Fitting a nanobody to a helical face of a Muribaculum glycoside hydrolase protein

A surface that mixes grease with charge sets a binder two jobs at once. Hydrophobic side chains are worth covering, but covering them can also strip water from the acids and bases next door, which then need new partners. That was the problem on this mostly helical site of the glycoside hydrolase family 20 zincin-like fold domain-containing protein from Muribaculum intestinale.

The target sequence, which may be a single domain of the protein: MQGQITLVRDGKPQSRIVVNSDSPVDRRAADLLQDFVGRISDAKLPVVESKKLKKGDVVIGQGSTEGLTEDGFRLADGDGILYISSGGDKGTFNGVVQLLEDYLGVQYYAADAEDESLQFIVYNHF

The starting binder, a 112-residue nanobody: EVQLVESGGGLVQAGGSLRLSCVASGITVSDSLLAWYRQPPGNERDWVATILRRGIIYADSVKGRFTVSRDNAKNTLYLQMNSLEPEDTATYYCWDEMNNIWGQGTLVTVSS

Residues are numbered sequentially along each chain, not by an antibody scheme. Every structure and outcome here was computed by comparing predicted complexes, and none was measured. Each mutant carried one swap in the template, meaning the best design up to that point. The first template was the starting nanobody, which could not be placed on the target with confidence.

1. L33R, in CDR1, was expected to weaken the complex. It traded a compact hydrophobic side chain for a long, positively charged one. Neither version settled into a reliable pose, so there were no contacts to explain the loss, and the template kept its leucine.

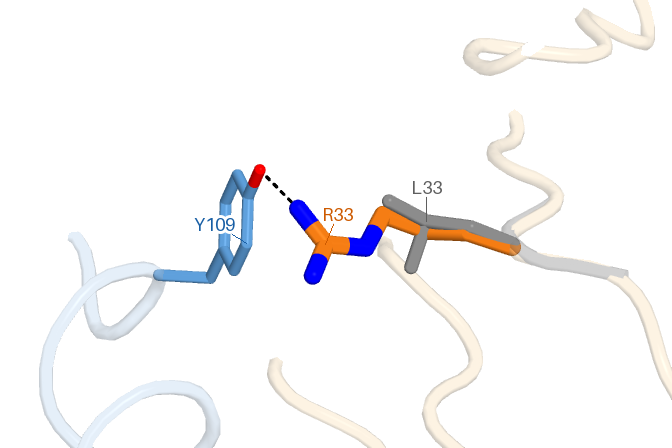
L33R near target Y109, with the old binder laid onto the new pose; in these close-ups the old side chain is gray, the new one orange and the target's residues blue. These views use one predicted model apiece and draw its polar contacts as dashes; the text follows the consensus of the predictions, so the two can differ.

2. L52W, in CDR2, came out as probably looser than the template. Tryptophan offers more hydrophobic surface than leucine, but its rigid rings also need more room. With the binder's placement uncertain both before and after, the cause could not be pinned down. The swap was dropped.

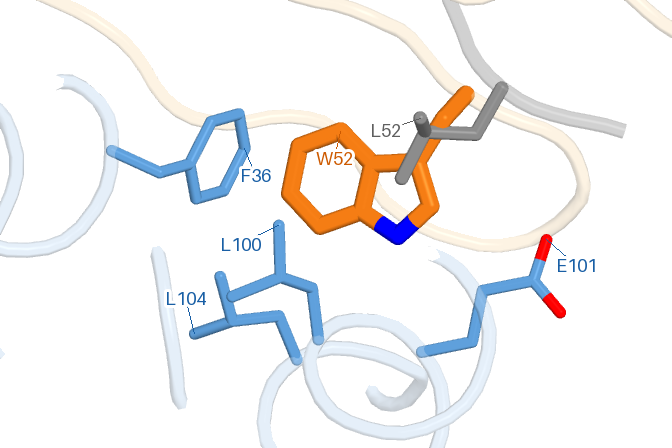
L52W with target F36, L100, E101 and L104.

3. Predicted affinity for the R53W mutant, another CDR2 swap, stayed about the same. This mutant did find a credible pose, with the tryptophan lying against target N94, V97 and Q98. Those contacts brought no clear advantage over the arginine version, so R53 stayed.

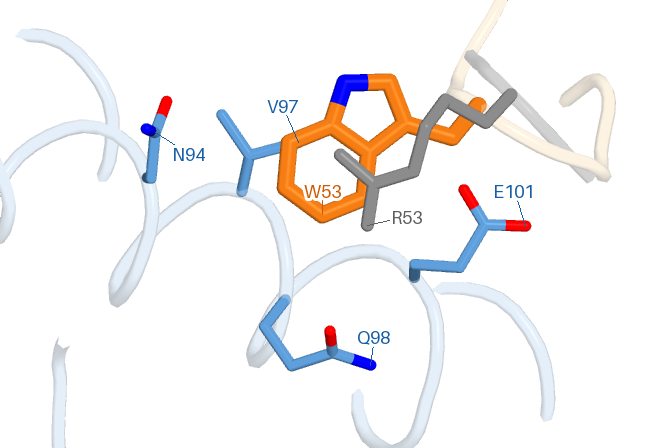
R53W with target N94, V97, Q98 and E101.

4. R54T, next along CDR2, was expected to strengthen the complex. Where the template had lacked a convincing pose, the mutant docked with T54 hydrogen bonding to target E101 through both its backbone and its side chain. A short hydroxyl-bearing residue can reach the same carboxylate as its own backbone, which may have helped seat the loop. This mutant became the template.

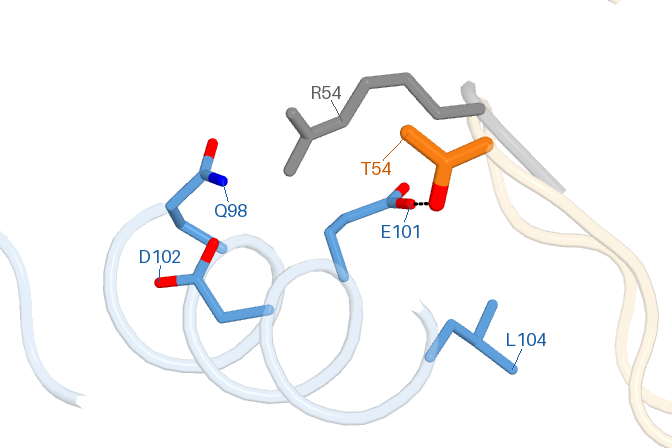
R54T with target Q98, E101, D102 and L104.

5. E97F, in CDR3, came out as probably tighter than the template. The glutamate had made a salt bridge with target R39, but it also sat close to the like charge of target D35. The phenylalanine packed against target R28, D31, L32, D35 and F93, and its backbone hydrogen bonded to R28. Relieving the repulsion and covering hydrophobic surface plausibly outweighed the lost salt bridge.

The pose also shifted, so the gain may not have been purely local. Binder Y37 replaced binder T50 as a hydrogen bond partner of target R39, and the backbone of binder G55 reached target E101. Binder M98 gave up its backbone bond to target R28 and came to rest on target V25. E97F was carried forward.

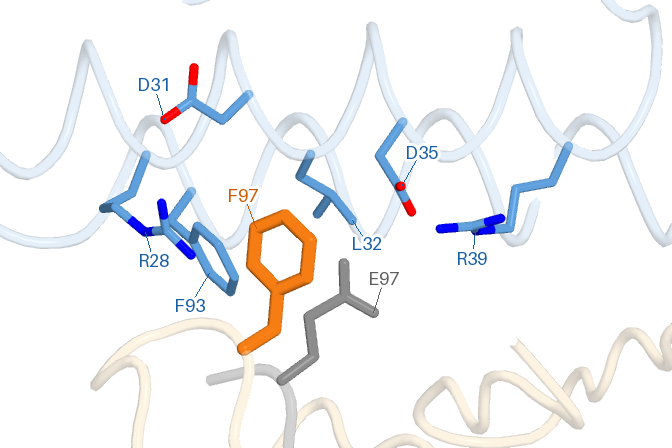
E97F with target R28, D31, L32, D35, R39 and F93.

6. Predicted affinity for the T54M mutant fell sharply. The threonine's backbone and hydroxyl had both engaged target E101, whereas with methionine the binder no longer had a dependable pose. A long, nonpolar side chain has little to offer a carboxylate, which may be why. T54 stayed.

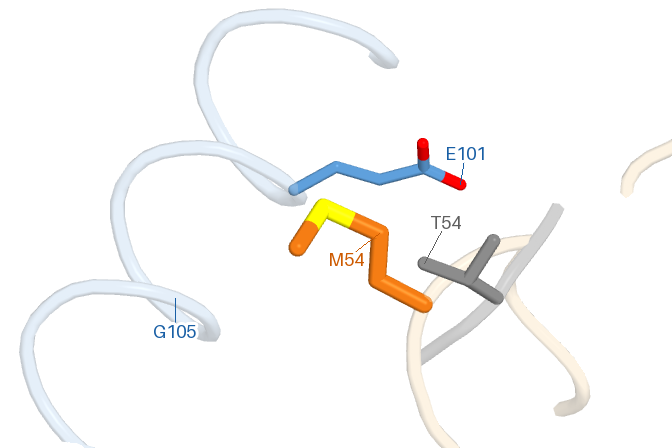
T54M with target E101 and G105.

7. T54I was expected to weaken the complex greatly. Isoleucine branches close to the backbone as threonine does, but it is larger and has no hydroxyl. The hydrogen-bonded arrangement at target E101 again gave way to an uncertain pose, suggesting that a similar shape could not stand in for polarity here. The template was unchanged.

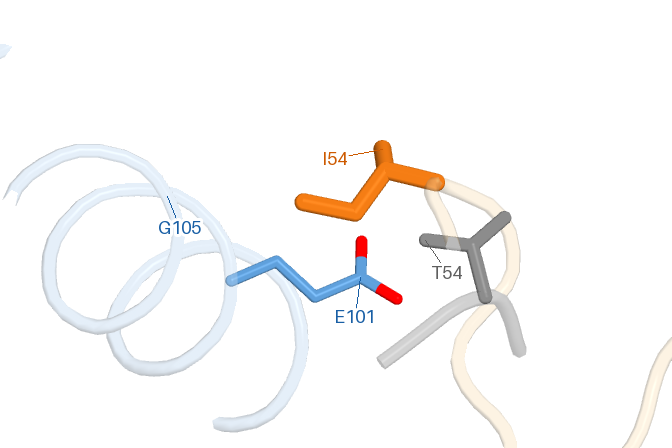
T54I with target E101 and G105.

8. M98Y, in CDR3, came out as probably tighter than the template. The methionine had rested on target V25, R28 and F93. The tyrosine kept R28 and F93, exchanged V25 for target K90, and added a hydrogen bond from its backbone to R28. An aromatic ring is a good companion both for another ring and for the long side chains of arginine and lysine, which may account for the gain. Y98 joined the template.

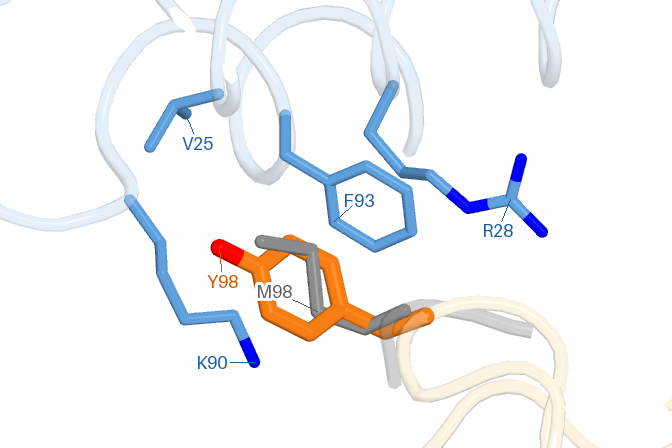
M98Y with target V25, R28, K90 and F93.

9. Predicted affinity for the T54R mutant, which restored the original residue, went down. The arginine kept the backbone bond to target E101, packed against that residue, and formed salt bridges with it and with target D102. However, the threonine's hydroxyl bond was gone, and binder L52 lost its packing on target L100. Exposed salt bridges often earn little, and these may not have paid for the disturbance to the loop. Threonine was retained.

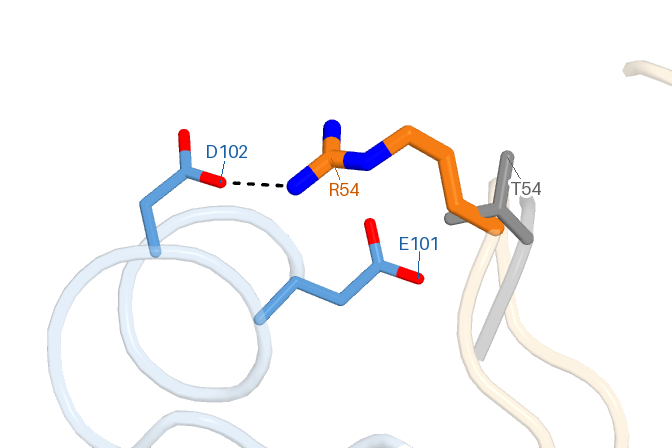
T54R with target E101 and D102.

10. I57D, in CDR2, was expected to weaken the complex severely. The isoleucine had nestled against target F36, I40 and L104, a thoroughly hydrophobic patch, while the aspartate only grazed F36 and I40. The pose moved, pulling binder L52 off target L100 and breaking the bond from the binder's G55 backbone to target E101. A short, charged side chain probably could neither fill this patch nor afford to shed its water there. The swap was discarded.

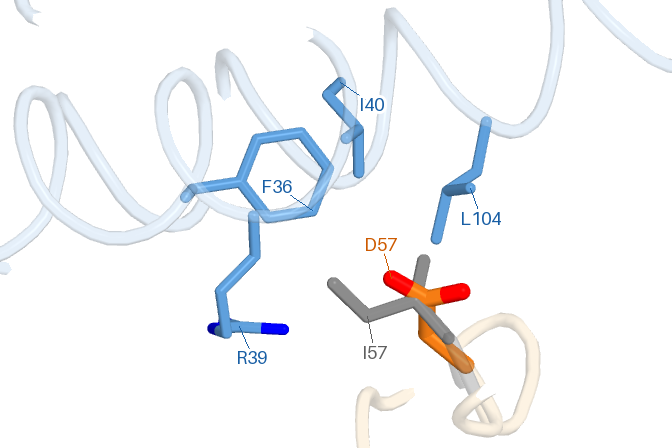
I57D with target F36, R39, I40 and L104.

11. N100Q, in CDR3, came out as probably much looser than the template. The asparagine had just brushed target R28, and the longer glutamine packed against it. Elsewhere, binder L52 gained contact with target L104, and binder T54 packed on target E101 and bonded to its backbone. Against that, the backbone bonds from binder G55 to target E101 and from binder F97 to target R28 both disappeared. Those losses may have mattered more than the gains, though the contacts did not fully explain so large a drop. N100 stayed.

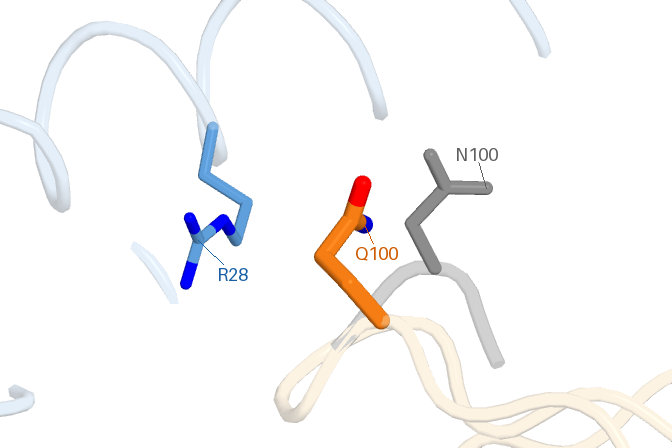
N100Q with target R28.

12. Predicted affinity for the R53E mutant dropped steeply. In the template, the arginine hydrogen bonded to target Q98, packed on target E101 and bonded to E101 through its backbone. With glutamate there, no trustworthy pose remained. Repulsion from placing a negative charge beside E101 was the likely cause, and the arginine was kept.

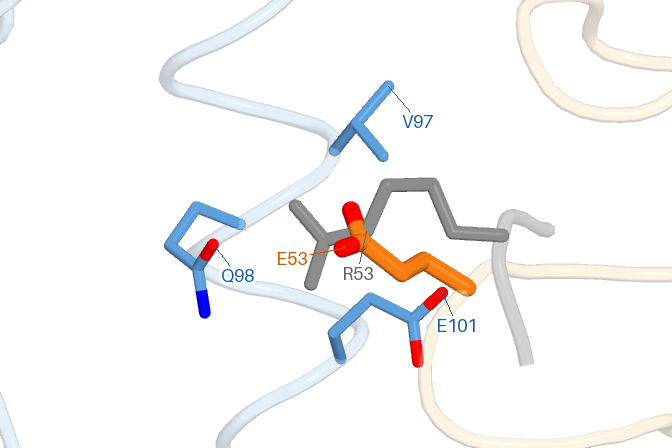
R53E with target V97, Q98 and E101, the mutant laid onto the earlier design's pose.

13. R53L was expected to leave the complex essentially unchanged. The leucine lost the hydrogen bond to target Q98, but it packed on target V97 and E101 and preserved the backbone bond to E101. Taken with the tryptophan and glutamate mutants, this suggested that position 53 did not need a positive charge so much as it needed to avoid a negative one. With no clear gain, the template kept R53.

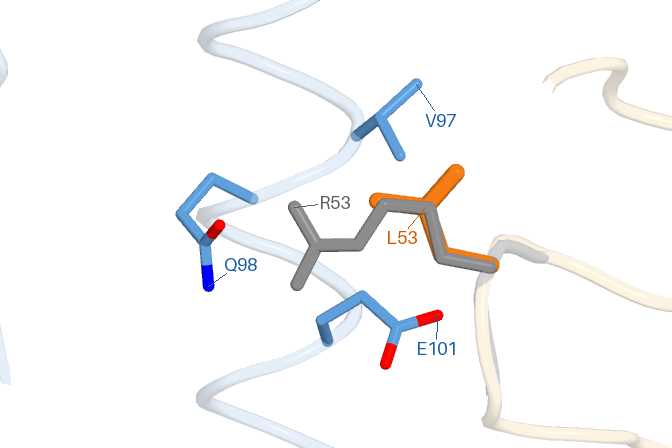
R53L with target V97, Q98 and E101.

14. L33I, in CDR1, came out as probably tighter than the template. The leucine had leaned on target L32, whereas the isoleucine met target F93 and V97, and binder R53 also gained packing on V97. The two residues are isomers, so the benefit presumably came from shape, with the branch nearer the backbone fitting this hydrophobic surface better. I33 was carried forward.

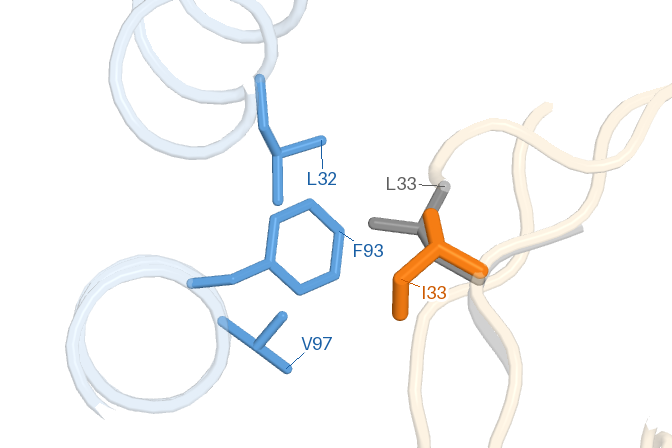
L33I with target L32, F93 and V97.

15. Predicted affinity for the I57W mutant fell a long way. In this template the isoleucine packed on target F36, R39 and I40. The tryptophan held on to F36 and I40 and reached target G105 and Y108, but it left R39, and binder R53 lost its packing on target E101. The larger ring may have nudged CDR2 out of its best fit. Since aspartate had also fared badly, the position seemed sensitive to both size and polarity. I57 stayed.

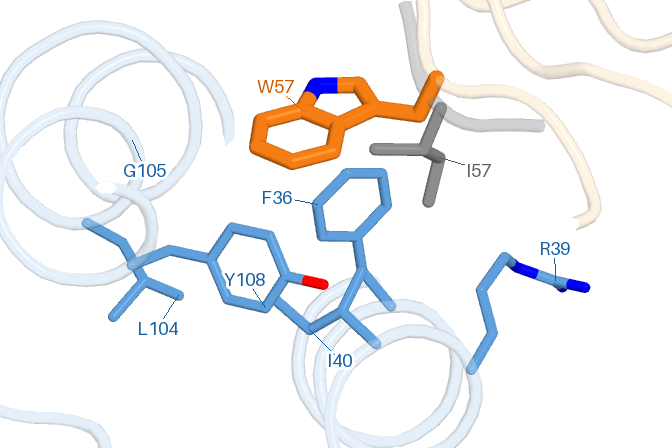
I57W with target F36, R39, I40, L104, G105 and Y108.

16. T54H was expected to make little difference to the complex. The histidine kept the backbone bond to target E101 without the side-chain bond that threonine had made, so that hydroxyl bond was evidently not essential. Across the swaps at this position, the pattern suggested a preference for polar residues of modest length, with long arginine less suitable and nonpolar residues least of all. The template kept T54.

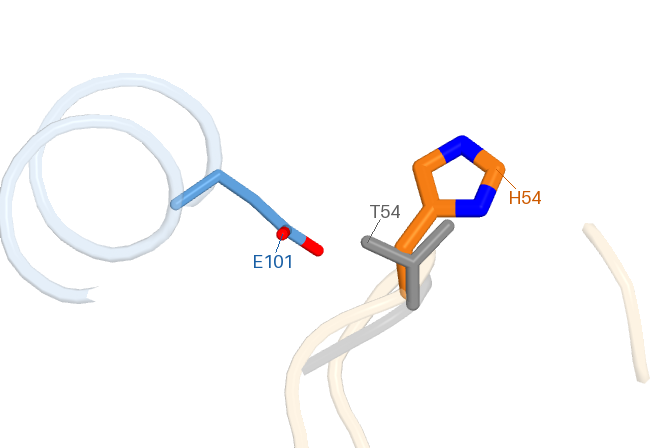
T54H with target E101.

17. G55L, in CDR2, came out as probably indistinguishable from the template. The leucine retained glycine's backbone bond to target E101 and added packing on target F36, E101, G105 and Y109. The backbone of binder I56 also bonded to target Y109, and binder I57 reached target Y108. The contacts did not explain why all this brought no gain, although losing glycine's flexibility could have offset it. G55 remained.

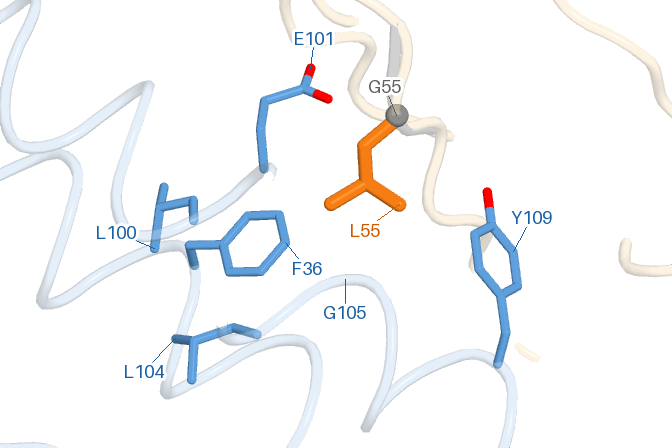
G55L with target F36, L100, E101, L104, G105 and Y109.

The best design overall was the template from mutant 14, carrying L33I, R54T, E97F and M98Y. It was predicted to bind far better than the starting nanobody, and its modelled interface was confident.

Its sequence: EVQLVESGGGLVQAGGSLRLSCVASGITVSDSILAWYRQPPGNERDWVATILRTGIIYADSVKGRFTVSRDNAKNTLYLQMNSLEPEDTATYYCWDFYNNIWGQGTLVTVSS

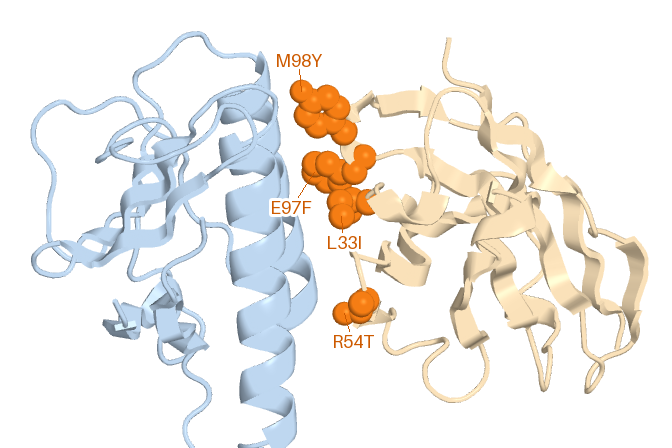
The whole final complex, with the target in pale blue, the binder in pale orange and the side chains that differ from the start as orange spheres.

For this target, the predictions favor a CDR2 loop whose backbone at positions 53 to 55 hydrogen bonds to target E101. Binder position 54 did best with a modest polar side chain, either threonine or histidine. Position 53 accepted arginine or leucine, and position 55 glycine or leucine. Flanking them, the favored residues were medium-sized and aliphatic: binder L52 on target L100 and E101, and binder I57 on target F36, R39 and I40.

The predictions also favor covering the region around target F93, with isoleucine at binder position 33 and aromatic rings at 97 and 98, where the backbone bonds to target R28. Framework residues Y37 and W47 of the binder met target R39, though neither was varied.

The swaps to avoid, by these predictions, are an acid at binder position 53, 57 or 97, a nonpolar residue or arginine at 54, tryptophan at 57 and glutamine at 100. Arginine at 33 and tryptophan at 52 were also disfavored, but only on a template with no reliable pose. Added contacts and salt bridges did not by themselves raise predicted affinity, and the favored designs paired well-fitted hydrophobic side chains with intact backbone bonds to target E101 and R28.